Design review of a minibinder against a Thermodesulfovibrio polymerase beta nucleotidyltransferase domain-containing protein

Target sequence: MKELIEKEKILSKIRDILIKYGNSIKFAYLFGSVAKGHSDEYSDIDIGIYFAENLSDEVKNSVRFEIMDTLEPYKVDICYLDSDDIDPEIFLEATDGIPIIINDEETLYDARIKYVHLFEELKSLA

Starting binder sequence: QTAYEKFLEVVKKFAPEAEKDPEKQALIRAAAERVEEPVEAAKAADDDDDDGDDLLRRAEKALTREFMKLQMPLGLPQSAYLFLLDYLRQ

The predicted pose of the binder on its target:
């Protein structure tokens, strides 16, 4: 019961932060154990954020620090979904989670297609 | 196989309880209707046609968009997404 209230509060706090950055945030998801309802009060909060192209690392770091500061004392783990090095399985796991904000649905769908094909390819090599 | 038949196949395999819920059935039919045209266009295209690659990409996008709308309401796993996309290889 307390976990459900806490999850909605966490989502609202993160959404309020990300809205301020407008289209610099293409989409963001809450995922992992908290999103699945399998967490305890000390579980990490896993957040995936897809940043717009040409956004500076300084701005991305500012977003990350603001979220981490706002959600203390929880441990927050930020996954950069726009990273060229992202594990396809992690991208798909994140975007199977709970949407925090979706500003660019077309980028989301294009990326899901890319990573599902990469995931399938990697599975066939295993 | 029609798009509707494929969506029903996915639901029957991965979320069979949804077959009994009229609201979820309406979502499934609506999703299938929205992908029908782009999927039929892609399936009709020749593989070595430049337009065929664009049509295939548009069909994949439509299937992805509609799958994501159904995913949370129906509790569909990632494997259902892979299974749905296989429709375009048939």
């Amino acid at each position: 019961m307390k976990e459900l209230i806490e999850k909605e509060k966490i989502l609202s706090k993160i959404r309020d932060i990300l809205i301020k950055y407008g289209n610099s945030i293409k989409f963001a998801y809450l995922f992992g154990s908290v999103a699945k309802g399998h967490s305890d009060e000390y579980s990490d909060i896993d957040i995936g954020i897809y940043f717009a192209e040409n956004l500076s690392d300084e701005v991305k770091n500012s977003v990350r620090f603001e979220i981490m500061d706002t959600l203390e004392p929880y441990k927050v783990d930020i996954c950069y979904l726009d990273s060229d090095d992202i594990d396809p399985e992690i991208f798909l796991e994140a975007t199977d989670g709970i949407p925090i904000i979706i500003n660019d649905e077309e980028t989301l769908y294009d990326a899901r297609i890319k990573y599902v094909h990469l995931f399938e390819e990697l599975k066939s090599l295993a | 196989q029609t798009a509707y038949e494929k969506f029903l196949e996915v639901v029957k395999k991965f979320a069979p309880e949804a077959e009994k819920d009229p609201e979820k059935q309406a979502l499934i039919r609506a999703a299938a209707e929205r992908v029908e045209e782009p999927v039929e266009a892609a399936k009709a295209a020749d593989d070595d046609d430049d337009d065929g690659d664009d049509l295939l990409r548009r069909a994949e996008k439509a299937l992805t968009r509609e799958f994501m709308k159904l995913q949370m309401p129906l509790g569909l796993p990632q494997s259902a997404y892979l299974f749905l996309l296989d429709y375009l290889r048939q």

All structures and binding effects described here are predicted by computation, and none has been measured in a laboratory.

The mutant E37A/R65K is predicted to leave binding about the same. The mutations remove a negative charge from binder helix 3 and exchange one positive side chain for another in helix 4. Neither this mutant nor the starting design can be placed reliably on the target, so there are no contacts to interpret. The starting design remains the running best.

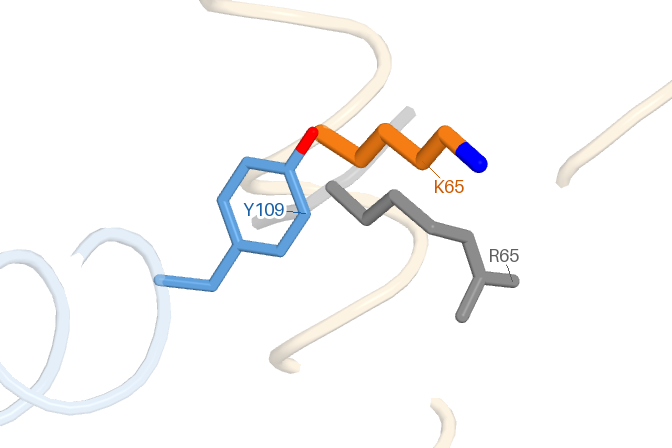
Binder mutation R65K is shown near target Y109, with the old side chain in gray, the new one in orange and target residues in blue. These views use one predicted model apiece and draw its polar contacts as dashes; only those that persist from model to model count as bonds in the text.

R57M/E60R is expected to reduce affinity. Binder helix 4 loses a positive charge at position 57 and turns from negative to positive at 60. The binding geometry is still uncertain, leaving the decline unexplained, and the mutant is set aside.

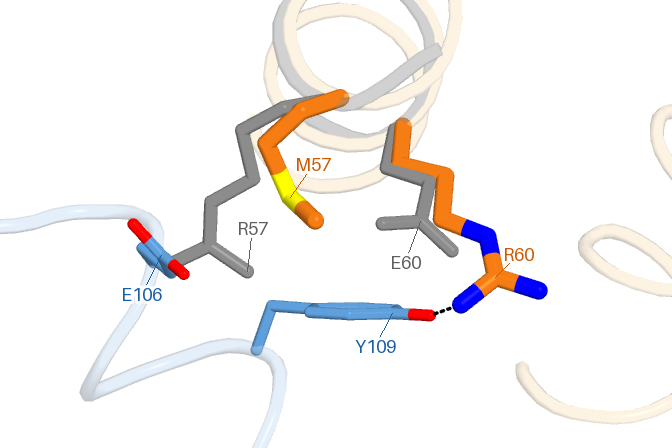
E60R and R57M are shown with target E106 and Y109, the old binder laid onto the new pose.

D50L/Q78L is predicted to strengthen binding greatly. The binder now takes a defined position, with L78 in helix 5 resting against target L92 and F119, while L50 sits in a loop and makes no consistent contact. Leucine plausibly suits this hydrophobic patch better than a polar glutamine, although the two mutations are not tested separately. Both carry forward into the new running best.

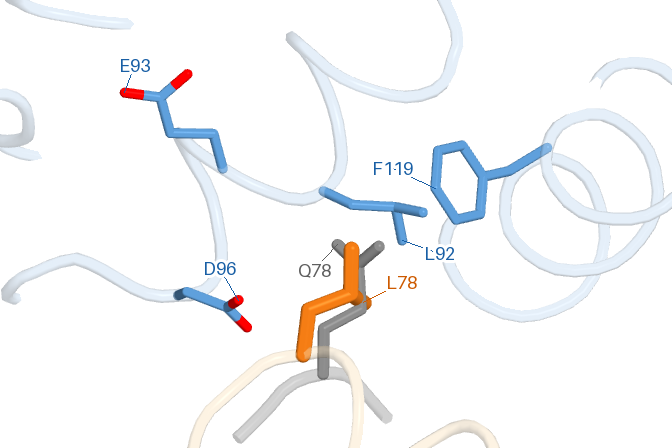
Q78L is shown with target L92, E93, D96 and F119.

Q71N/Y81L/R89F is computed to be strongly unfavorable. In the running best, binder Q71 in helix 4 hydrogen bonds to the side chain and backbone of target D96. In helix 5, Y81 lies against target R112 and V116, and R89 forms a hydrogen bond to target H117 and a salt bridge with E120. The mutant has no reliable placement and is discarded. Asparagine may be too short, leucine lacks the broad aromatic face and phenylalanine cannot pair with an acid, so any of the mutations could contribute.

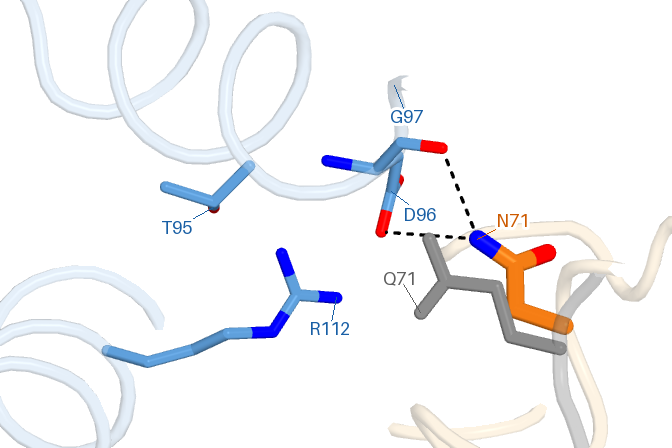
Q71N is shown with target T95, D96, G97 and R112.

With E60R/F67L, predicted binding weakens sharply. Binder E60 in helix 4 had been touching target I113 and hydrogen bonding to H117, whereas F67 only grazed target R112. Arginine is longer than glutamate and cannot accept a hydrogen bond through its side chain, which may matter beside the histidine. However, the mutant loses its defined position, and the smaller side chain at 67 may also play a part. Neither mutation is kept.

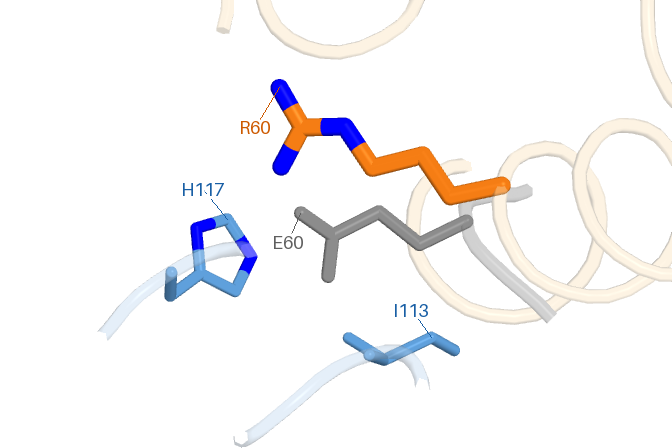
E60R is shown with target I113 and H117.

K61L/M68D/L85Y is also expected to reduce affinity greatly. Before the change, binder K61 forms salt bridges with target E106 and D110 and leans on Y109. Binder M68 nestles against target L108, Y109 and R112, and L85 meets target V116. Afterward, no dependable complex is modelled. Removing the lysine's charge, putting an acid in a largely nonpolar contact and adding a bulky hydroxyl-bearing ring at 85 are all possible costs. The running best stands.

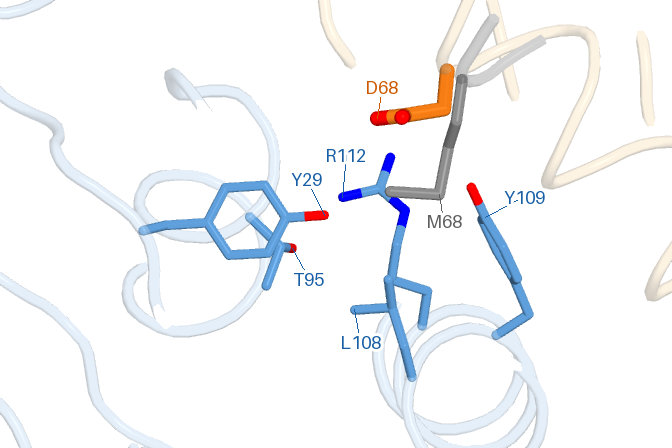
M68D is shown with target Y29, T95, L108, Y109 and R112.

For R57Y/R65K/F67Y, the prediction is a large gain in affinity. All of these mutations lie in binder helix 4. R57 had no lasting contact, but Y57 hydrogen bonds to target D110 and rests on I113. Y67 trades the phenylalanine's slight touch on target R112 for a hydrogen bond to D96, while K65 meets target Y109 as the arginine did. Elsewhere, binder K61 gains contact with target I113, and Q71 gives up a hydrogen bond to D96.

Tyrosine seems suited to these sites because it combines a ring for packing with a hydroxyl that can donate to an aspartate, though the share of each mutation is unknown. The whole set enters the running best.

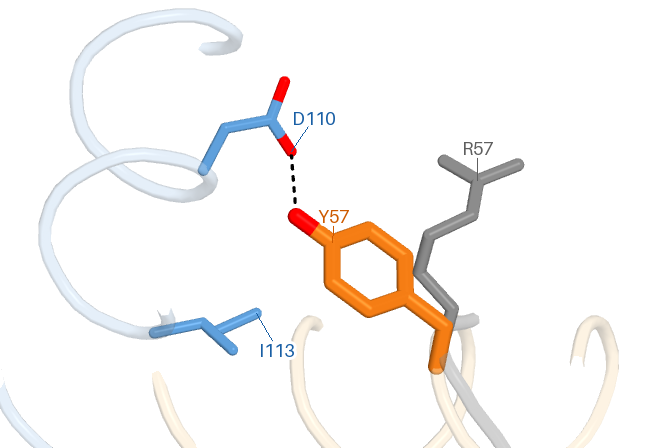
R57Y is shown with target D110 and I113.

K65R/Q71R/L85F is expected to enhance affinity. Binder R71 adds a salt bridge with target D96 and hydrogen bonds to the backbone of D96 and G97. F85 keeps the leucine's contact with target V116 and extends to I113, and the restored R65 stays against target Y109. Binder M72 also reaches target P99, while the contacts of binder M68, L78 and L82 with target L108, F119 and E120, respectively, are lost. The charge pairing and wider hydrophobic coverage may together outweigh those losses. This mutant becomes the running best.

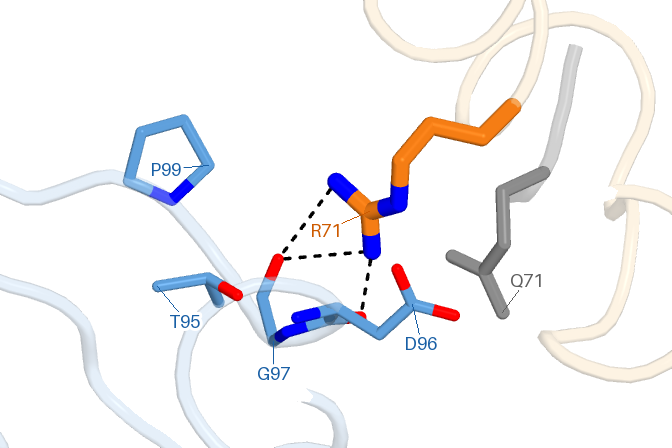
Q71R is shown with target T95, D96, G97 and P99.

Y81E/L82I is predicted to weaken binding severely. In binder helix 5, E81 forms a salt bridge with target R112, where the tyrosine had packed, and still touches V116. I82 keeps target V116 but shifts from F119 toward H117 and E120. The changes spread to helix 4, where binder E60 loses target I113 and H117, and T64 moves from target Y109 to I113. The new salt bridge and a few added contacts apparently do not compensate for the rearrangement, and the mutant is dropped.

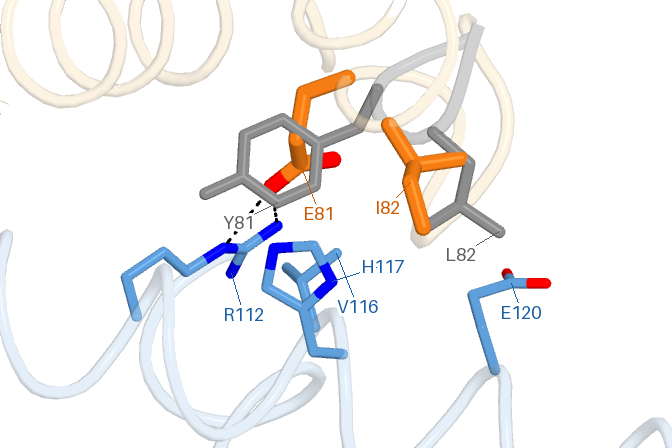
L82I and Y81E are shown with target R112, V116, H117 and E120, the old binder laid onto the new pose.

R65K/Y81E/L82I is likewise computed to be highly unfavorable. Binder K65 preserves the contact with target Y109, and E81 and I82 have the same partners as in the preceding mutant. Binder S79 picks up target F119, but E60 again loses I113, T64 loses Y109, and Y67 no longer hydrogen bonds to D96. The repeated result suggests that this pair of helix 5 mutations disturbs the seating of helix 4 with either basic residue at 65. The running best is unchanged.

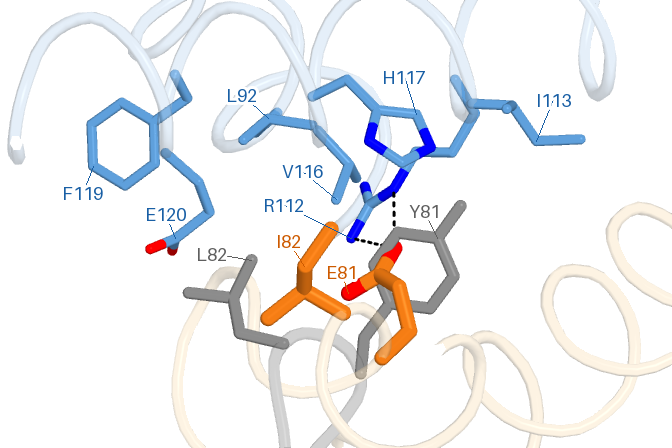
L82I and Y81E are shown with target L92, R112, I113, V116, H117, F119 and E120.

E60A/M68L/Y81F lowers the expected affinity. Binder A60 still touches target I113 but cannot hydrogen bond to H117. L68 retains the methionine's contacts with target Y109 and R112 and adds L108, while F81 covers target R112 and V116 as the tyrosine did. The missing hydrogen bond is the most visible loss, but the altered shape at 68 or the absent hydroxyl at 81 could also matter. None of these mutations carries forward.

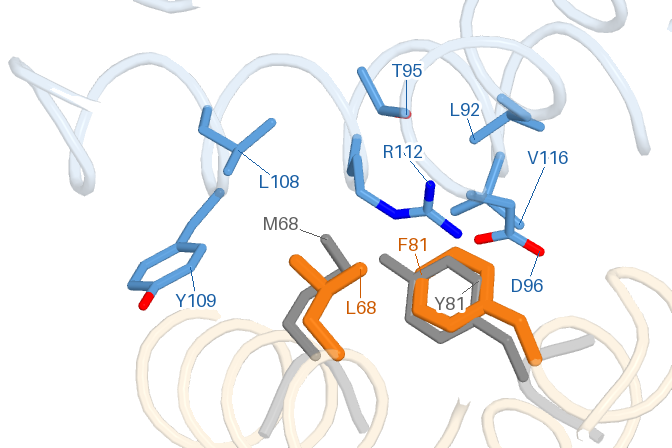
M68L and Y81F are shown with target L92, T95, D96, L108, Y109, R112 and V116.

A large predicted loss of binding follows E60S/Y67L/L82N. Serine may be too short to replace binder E60 at target H117, and leucine has no hydroxyl to maintain the bond from Y67 to target D96. Asparagine brings a polar amide to where binder L82 met the hydrophobic target residues V116 and F119. These explanations are tentative because the mutant's position is unresolved, and it is not retained.

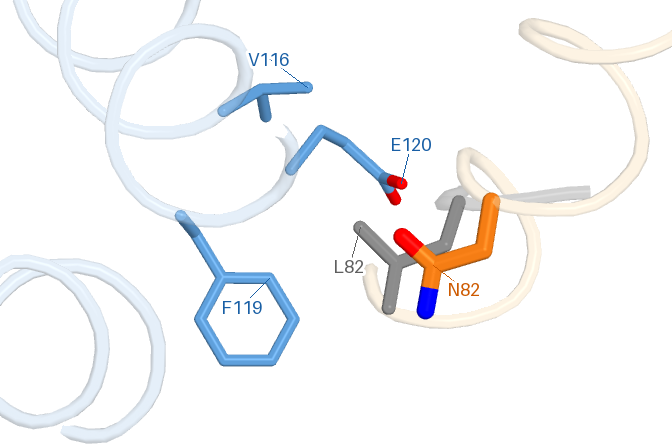
L82N is shown with target V116, F119 and E120, the variant laid onto the earlier design's pose.

K20N/R65K makes no appreciable difference to predicted affinity. Position 20 in binder helix 2 has no persistent target contact with either residue, and K65 lies against target Y109 just as R65 does. Lysine and arginine therefore look interchangeable at 65, perhaps because both offer a long aliphatic stem to the ring. The running best keeps K20 and R65.

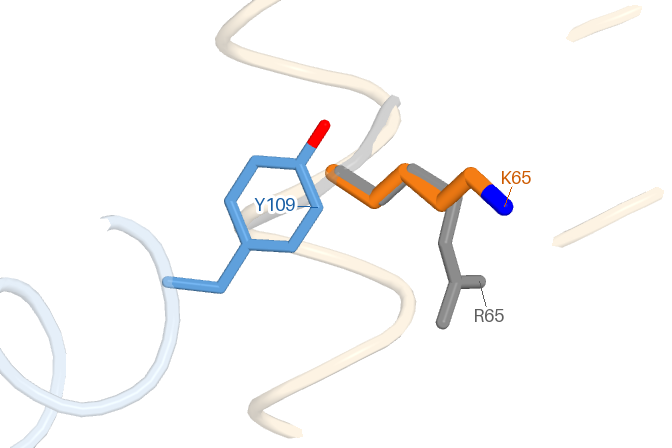
R65K is shown with target Y109.

R71Q/L82I/R89K is computed to be roughly neutral. Binder Q71 keeps a backbone hydrogen bond to target D96 but loses the salt bridge and the bond to G97. I82 holds target F119 and exchanges V116 for E120. K89 forms a salt bridge with target E120, where the arginine only brushed H117, and binder M68 regains target L108. Gains and losses may cancel, so this does not show that R71 contributes nothing. It does show that I82 can be accommodated when Y81 is present. The running best stays as it is.

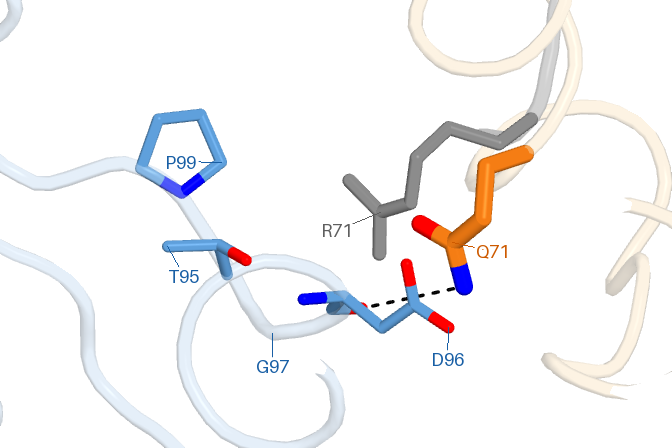
R71Q is shown with target T95, D96, G97 and P99.

Y57T/T64I/R65Y is expected to cut affinity substantially. Threonine probably cannot span the distance from binder position 57 to target D110 and I113. Binder T64 had fitted against target Y109 and R112, with R65 also on Y109, and a larger branched side chain beside a rigid ring might crowd that area. With no trustworthy placement for the mutant, these possibilities cannot be distinguished, and it is set aside.

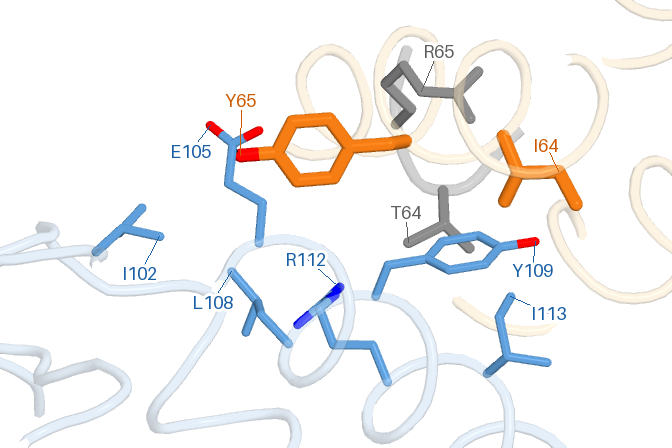
R65Y and T64I are shown with target I102, E105, L108, Y109, R112 and I113.

Predicted binding holds about steady with M72L/L82I/F85L. Binder M72 rested on target I98 and P99, whereas L72 only skims the stretch from D96 to P99. I82 keeps target F119 but loses V116, and L85 keeps V116 but loses I113. Meanwhile, binder M68 and L78 recover target L108 and F119, respectively. These positions seem to tolerate conservative hydrophobic exchanges, possibly because neighbors take up the slack. The mutant does not displace the running best.

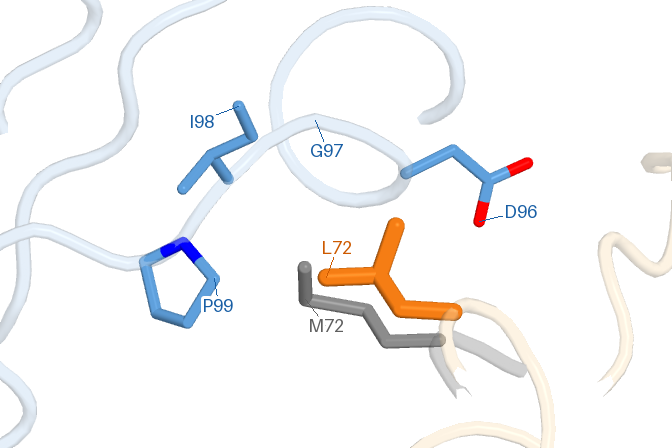
M72L is shown with target D96, G97, I98 and P99.

R71Y/L78D is predicted to weaken binding markedly. Tyrosine removes the positive charge with which binder R71 paired with target D96. Binder L78 had been lying against target L92 and D96, with a backbone hydrogen bond to D96, so aspartate would put a negative charge beside both a hydrophobic residue and another acid. Both changes could disfavor this site, but the mutant cannot be positioned reliably, and neither is adopted.

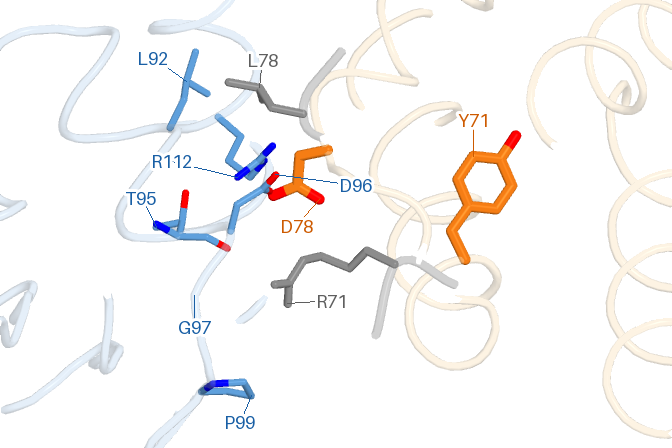
L78D and R71Y are shown with target L92, T95, D96, G97, P99 and R112, the variant laid onto the earlier design's pose.

The best design overall is the one reached with K65R/Q71R/L85F, which differs from the start by D50L/R57Y/F67Y/Q71R/Q78L/L85F. It is predicted to bind far more strongly than the starting design, through a confidently modelled interface on binder helices 4 and 5.

Final binder sequence: QTAYEKFLEVVKKFAPEAEKDPEKQALIRAAAERVEEPVEAAKAADDDDLDGDDLLYRAEKALTREYMKLRMPLGLPLSAYLFLFDYLRQ

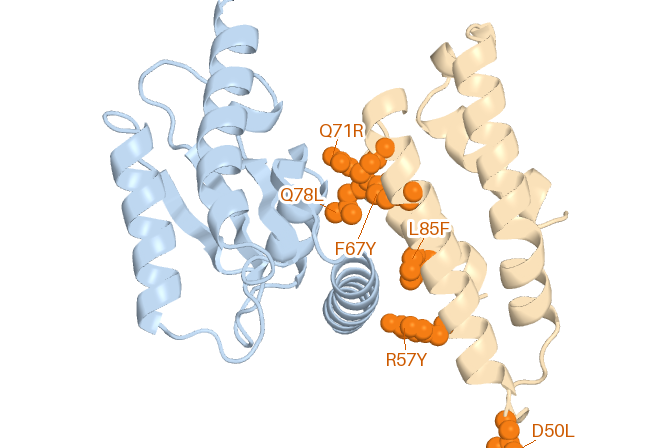
The whole final complex is shown with the target in pale blue, the binder in pale orange and the side chains that differ from the start as orange spheres.

The predictions favor a binder that covers the target's nonpolar surface and supplies polar partners around it. On helix 5, they favor leucine at 78 against target L92, tyrosine at 81 across R112 and V116, and hydrophobic side chains at 82 and 85 for I113, V116 and F119. On helix 4, the preferred arrangement has T64 and M68 against target Y109 and R112, arginine or lysine at 65, and methionine or leucine at 72 near I98 and P99. The favored polar partners are binder Y57 for target D110, K61 for E106 and D110, E60 for H117, and Y67 with arginine or glutamine at 71 for D96. Binder D86 remains close to the like-charged target E120, and no mutant tests that position.

The predictions argue against acids at binder positions 68, 78 and 81, even where a salt bridge can form, and against asparagine at 82, added bulk at 64 and 65, or removal of the polar partners above. These preferences all come from combined mutations, so they are firmer as a pattern than as rules for single residues.